Nanobody design against a Flavobacteriaceae acyl carrier protein

A serine at the start of a helix is the landmark of this site on the target, an acyl carrier protein from Flavobacteriaceae. Such proteins normally carry their phosphopantetheine arm on a conserved serine. All structures and outcomes here were predicted from models of the complex, and none was measured.

Target: MPEKNIQEIIQASFTKILGHDDFELKNETTAKDIDGWDSITHMMIINDIEEKLGIKFKLMDLMGLKNIEDLNHIISSKLG

Starting nanobody: EVQLVESGGGLVQAGGSLRLSCVASGIGYRLDYMAWYRQPPGNERDWVATIVFTRTEYADSVKGRFTVSRDNAKNTLYLQMNSLEPEDTATYYCWDFLFDIWGQGTLVTVSS

Here is the predicted structure of the unmutated complex.
Amino acid sequence: MPEKNIQEIIQASFTKILGHDDFELKNETTAKDIDGWDSITHMMIINDIEEKLGIKFKLMDLMGLKNIEDLNHIISSKLG
Amino acid sequence: EVQLVESGGGLVQAGGSLRLSCVASGIGYRLDYMAWYRQPPGNERDWVATIVFTRTEYADSVKGRFTVSRDNAKNTLYLQMNSLEPEDTATYYCWDFLFDIWGQGTLVTVSS
Repeated sequence: MPEKNIQEIIQASFTKILGHDDFELKNETTAKDIDGWDSITHMMIINDIEEKLGIKFKLMDLMGLKNIEDLNHIISSKLG
Repeated sequence: EVQLVESGGGLVQAGGSLRLSCVASGIGYRLDYMAWYRQPPGNERDWVATIVFTRTEYADSVKGRFTVSRDNAKNTLYLQMNSLEPEDTATYYCWDFLFDIWGQGTLVTVSS
């Protein structure tokens, strides 16, 4: 799947779950940078991405997910 | 601003047990995305256990002997360590991996 398409899907999941689009998903963006991104919305965003892409995140994937760059890499590796 | 502080380390004989605590400073702080790591003397940090909400996973080397748990009312993460072996000797760290916050560690020494 093209990286551009993945980024659009990620953007849609964040906007849907957080209820706003007042943020920018740069590679270095973390939970500290976006209003409403907390422990609960984090899992909701992950679940939404899983549903949209037909992938599953393992517990170890969540540990490796510190920023948007990591999120993109994990998704890409699962889509092959 | 938020700090994680481990405690409960010490000297214990092989076969013994210890319970480590990781206390979070800060009102309303949640310990939902937490892990325990350890650093044996002269080595890199190794993963020990992870807890995300109610789901847990353990490194093969500690599975069946170690248990991670959480008491959010006390803002405390625990690591119960049973059947300790000399190879468990390490500095133990807790890590909030959602916000990337590490504690400063507590030393566990297991003597034969």

Residues are numbered sequentially along each chain, without an antibody numbering scheme. The site ran from target A31 and K32, past S39, H42 and M43, to the greasy L59, L62 and M63. Every change was made in the nanobody and judged against the baseline, the best design up to that point.

Round 1. Y33F removed the hydroxyl from a CDR1 tyrosine that lay against target S39, H42 and M43 and hydrogen bonded to the target's backbone. Scored by prediction, the verdict was a gain. F33 kept the same neighbors without the hydrogen bonding, and binder L98 reached target D38. Nonpolar contact apparently mattered more here than the hydroxyl. Y33F entered the baseline.

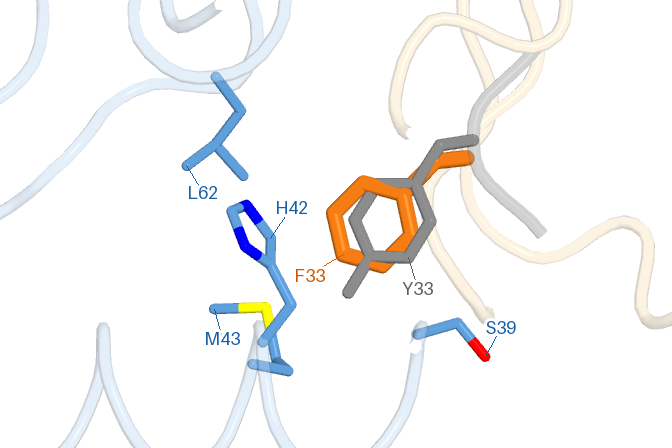
Y33F beside target S39, H42 and M43, with the old side chain gray, the new one orange and target residues blue. Throughout, dashed lines are the polar contacts of just the one model drawn; a bond that most other predictions lack is treated as absent in the text.

Round 2. F33L and F53I replaced two rings: F33 touched target S39, H42 and M43, and F53 in CDR2 touched M43. For this variant, we expected binding far stronger than the baseline's. Both new residues kept those partners. Binder V52 shifted from target L59 to M43, and binder D100 formed a salt bridge with target K66. Smaller aliphatic side chains may have fitted better around the methionine, though neither change could claim the credit alone. Both were carried forward.

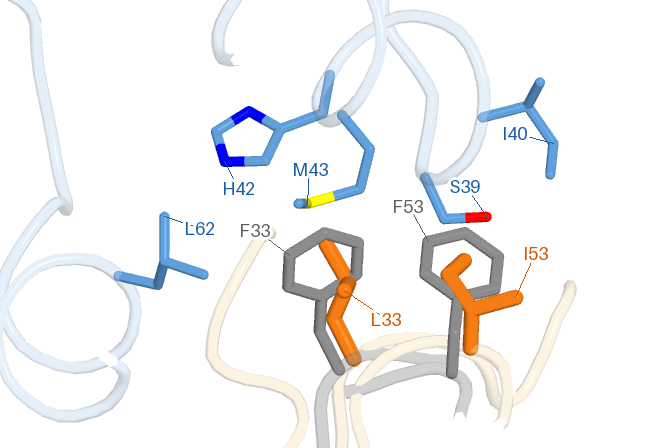
F33L and F53I near target S39, H42 and M43.

Round 3. F99I altered a CDR3 ring that rested on target A31 and K32. Due to this change, the modeled interaction was undermined. I99 made no lasting contact with the target, probably because it lacked the ring's reach and broad face. F99 stayed.

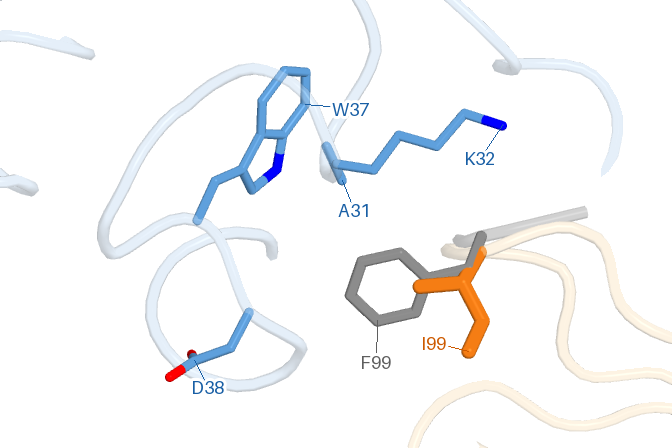
F99I near target A31 and K32.

Round 4. F99Y added a hydroxyl to the same ring beside target A31 and K32. The predicted verdict was neutral. Y99 preserved those contacts and hydrogen bonded to the backbone of target W37. The new bond perhaps only repaid the cost of taking the hydroxyl out of water. The baseline was unchanged.

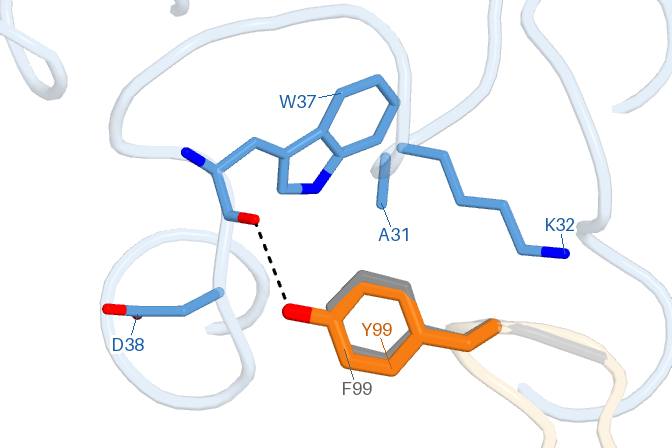
F99Y near target A31, K32 and W37.

Round 5. D32F and L98S came together. In CDR1, D32 hydrogen bonded to target S39, while L98 in CDR3 nestled among target A31, D38, S39 and H42. We expected this variant to bind far more weakly than the baseline. It could not be placed reliably on the target. Losing the hydrogen bond, the leucine's bulk or both could have been responsible, and neither change was kept.

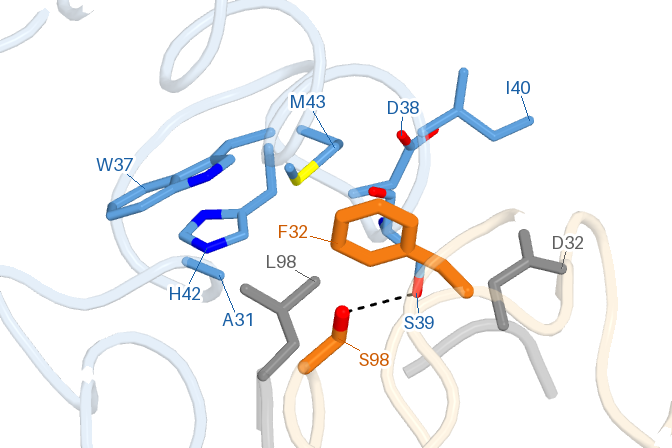
D32F and L98S around target A31, D38, S39 and H42.

Round 6. L98H put a polar ring in place of the leucine among target A31, D38, S39 and H42. With this change, the predicted interaction was severely undermined. No dependable binding position emerged. A flat, polar side chain was presumably a poor substitute for a branched hydrocarbon, and L98 remained.

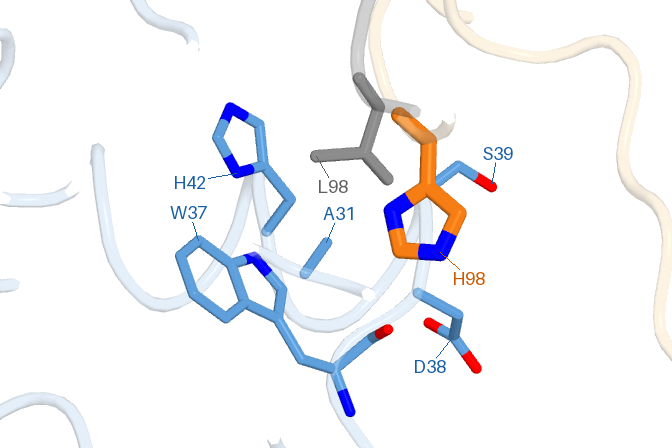
L98H, laid onto the earlier design's pose, near target A31, D38, S39 and H42.

Round 7. L33F restored the ring beside target S39, H42 and M43, while E57D shortened a CDR2 side chain that touched target L59. The computed verdict was a large loss. F33 had the same partners as leucine, but D57 only grazed L59. Binder V52 swung back from target M43 to L59, and binder W95 lost target M63. The shift partly reversed round 2, hinting that the ring altered how the nanobody sat, although E57D could also have contributed. Both were dropped.

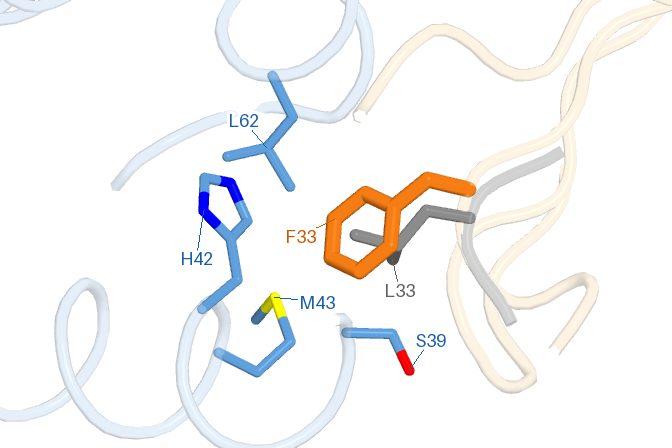
L33F beside target S39, H42 and M43.

Round 8. L98V trimmed a carbon from the side chain that met target A31, D38, S39 and H42. For this variant, we expected binding far weaker than the baseline's. V98 touched only H42. Being hydrophobic was evidently not enough, and the position seemed to need leucine's reach. The baseline stood.

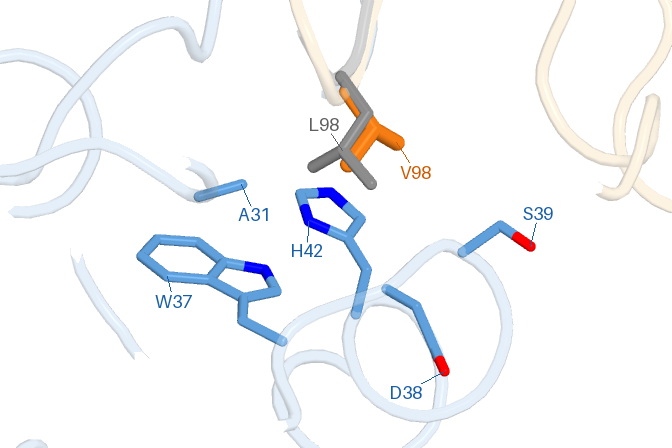
L98V near target A31, D38, S39 and H42.

Round 9. L98Y placed a larger, aromatic residue where leucine contacted target A31, D38, S39 and H42. Due to this change, the modeled interaction was badly weakened. The variant's placement was uncertain. Taken with histidine and valine, tyrosine suggested a niche selective for shape as well as size. L98 was retained.

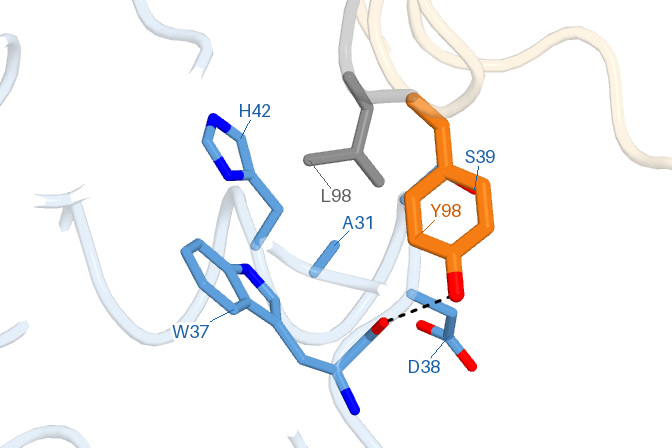
L98Y near target A31, D38, S39 and H42.

Round 10. V52W greatly enlarged a CDR2 residue that touched target M43 and L62. Scored by prediction, it came out neutral. W52 leaned on target L59 instead. The position apparently had room to trade one hydrophobic contact for another, and the baseline kept valine.

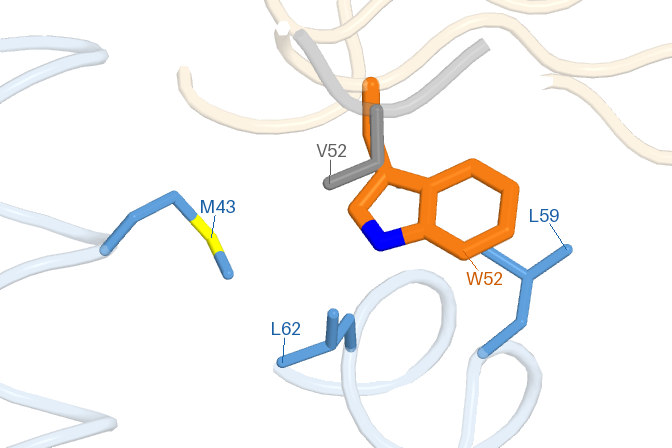
V52W near target M43, L59 and L62.

Round 11. V52N put an amide in place of the valine against target M43 and L62. We expected much weaker binding than the baseline's. The model found no convincing way to seat this variant. Since the far bulkier tryptophan had been tolerated, the likely trouble was polarity among greasy side chains. The change was discarded.

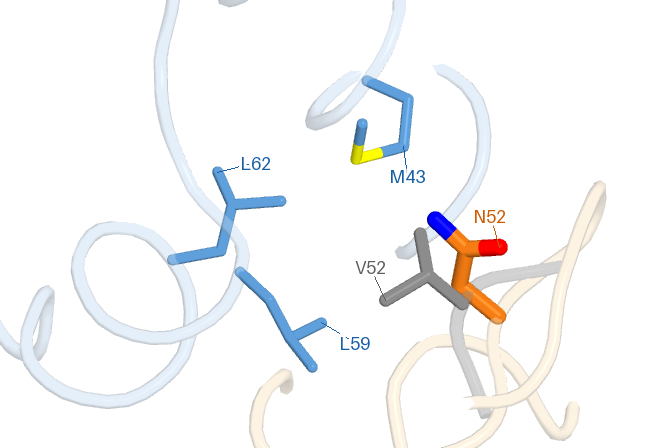
V52N, laid onto the earlier design's pose, near target M43, L59 and L62.

Round 12. L33H and F99W changed the leucine against target S39, H42 and M43 and the ring against target A31 and K32. Due to the pair, the predicted interaction was severely undermined. No reliable complex emerged. Histidine's polarity or tryptophan's bulk might have been responsible, but this round could not separate them. Neither was kept.

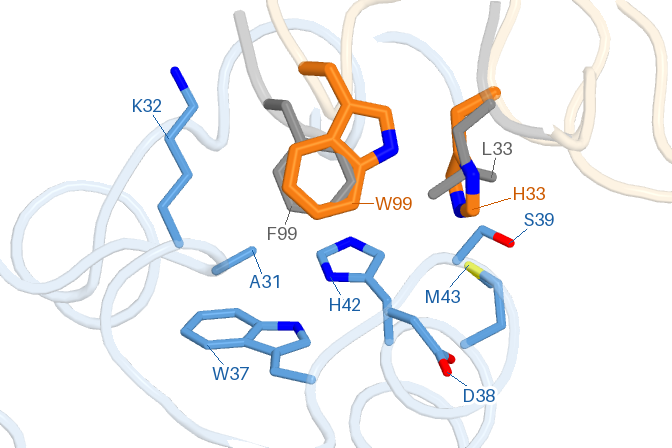
L33H and F99W near target A31, K32, S39, H42 and M43.

Round 13. T50M lengthened a CDR2 residue lying against target L59 and M63. The computed verdict was neutral. M50 kept both and added target M60, and nearby binder residues gained contacts with L59 and M60. However, the salt bridge from binder D100 to target K66 disappeared, so gains and losses may have canceled. T50 stayed.

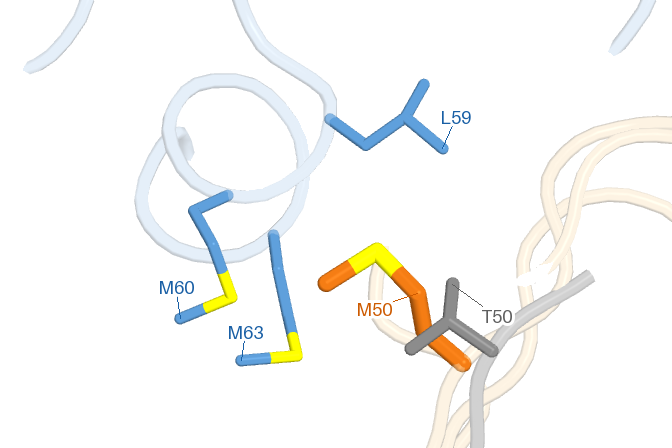
T50M near target L59, M60 and M63.

Round 14. L33H was tried alone, replacing the leucine against target S39, H42 and M43. For this variant, we expected far weaker binding than the baseline's. H33 met the same residues, but binder I53 lost target M43, W95 lost target M63 and L98 lost target D38. A polar ring seemed to suit this spot poorly and unsettle the surrounding fit. It could also have sufficed to explain round 12. L33 remained.

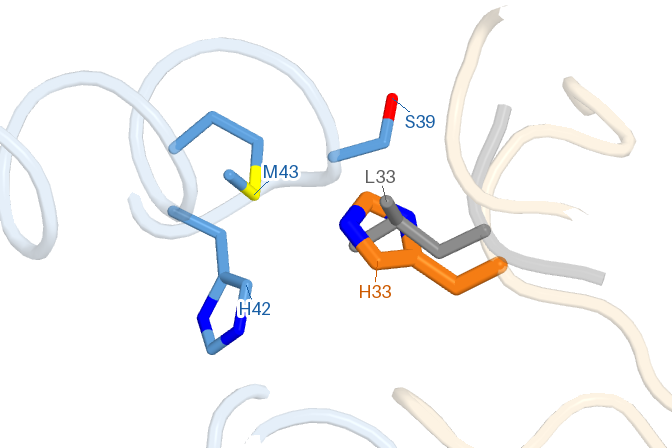
L33H beside target S39, H42 and M43.

Round 15. M34V shortened a CDR1 residue that had no steady contact with the target. Due to this change, the modeled interaction was reinforced. V34 made no lasting contact either, and binder W95 lost target K66, so the contacts did not explain the gain. This position usually faces a nanobody's core, where it might influence how the loop sits. M34V joined the baseline.

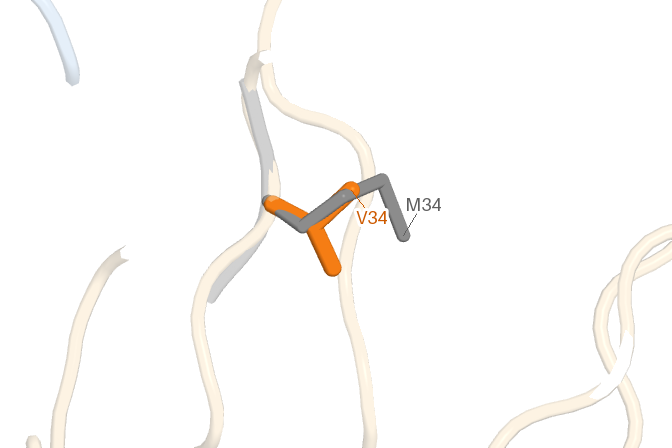
M34V, with no target residue close enough to be drawn.

Round 16. V52I and F99Y altered residues that, in the new baseline, touched target M43 and A31, respectively. Their predicted verdict was neutral. I52 extended to target L59 and L62, and Y99 added target K32 and the hydrogen bond to the backbone of target W37. Binder R30 lost target I40. Both positions again seemed tolerant, with extra contacts bringing no net benefit. Neither change was adopted.

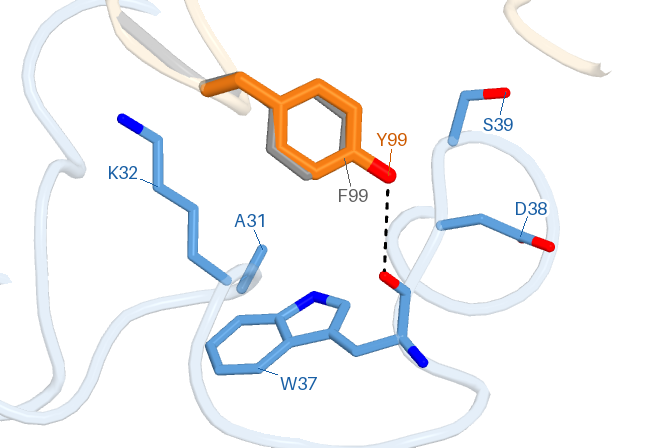
F99Y near target A31, K32 and W37.

Round 17. A35D and T50P replaced a CDR1 alanine that just brushed target M63 and the threonine against target L59 and M63. We expected this variant to bind far more weakly than the baseline. Its position on the target was unresolved. A charge beside the greasy patch could have been costly, as could a proline disrupting the binder's strand. Both were dropped.

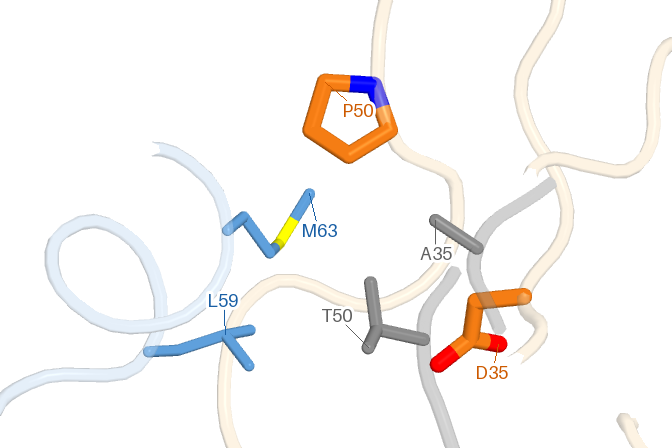
A35D and T50P, laid onto the earlier design's pose, near target L59 and M63.

Round 18. V52L and L98N changed the valine touching target M43 and the leucine among target A31, D38, S39 and H42. Due to these changes, the predicted interaction was greatly weakened. The variant could not be placed with confidence. Earlier results at position 98 made asparagine the likelier cause, but V52L was never tested alone. The baseline stood.

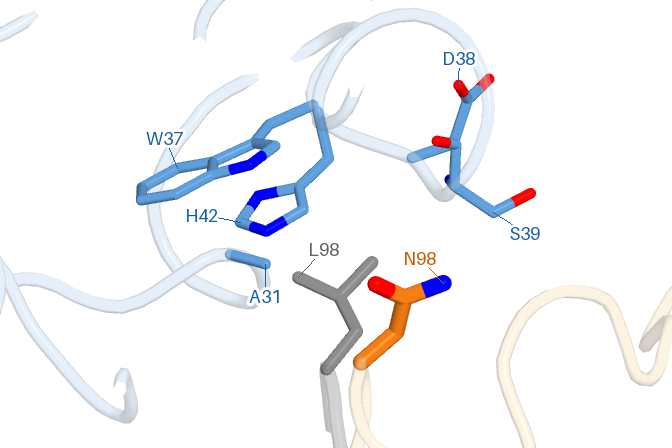
L98N, laid onto the earlier design's pose, near target A31, D38, S39 and H42.

The best design was the one from round 15, carrying Y33L, M34V and F53I relative to the start. It was predicted to bind far better than the starting nanobody, with a confidently modeled interface.

Final nanobody: EVQLVESGGGLVQAGGSLRLSCVASGIGYRLDLVAWYRQPPGNERDWVATIVITRTEYADSVKGRFTVSRDNAKNTLYLQMNSLEPEDTATYYCWDFLFDIWGQGTLVTVSS

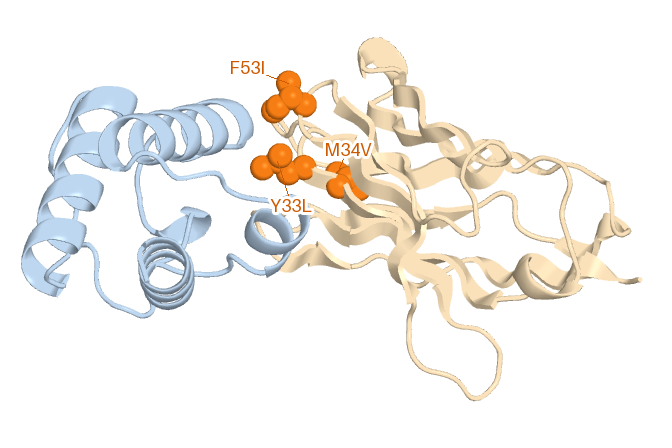
The whole final complex, with the target pale blue, the binder pale orange and side chains that differ from the start as orange spheres.

For this target, the predictions favored well-fitted hydrophobic side chains around S39, H42 and M43. Binder position 98 was especially demanding, with leucine preferred to every replacement tried. Leucine at 33 and isoleucine at 53 worked well together against target M43, supported by a nonpolar residue of variable size at 52. Position 99 favored phenylalanine or tyrosine near target A31, and valine at 34 helped without steady contact.

Binder D32 kept its hydrogen bond to target S39, while Y37, W47, T50, E57, W95 and F97 covered the patch formed by target L59, L62 and M63. Of these, only position 50 was changed alone, and it accepted methionine. The predictions argued against histidine at 33, asparagine at 52, isoleucine at 99, and shorter, polar or aromatic residues at 98. They also gave little reason to add hydrogen bonds or contacts for their own sake.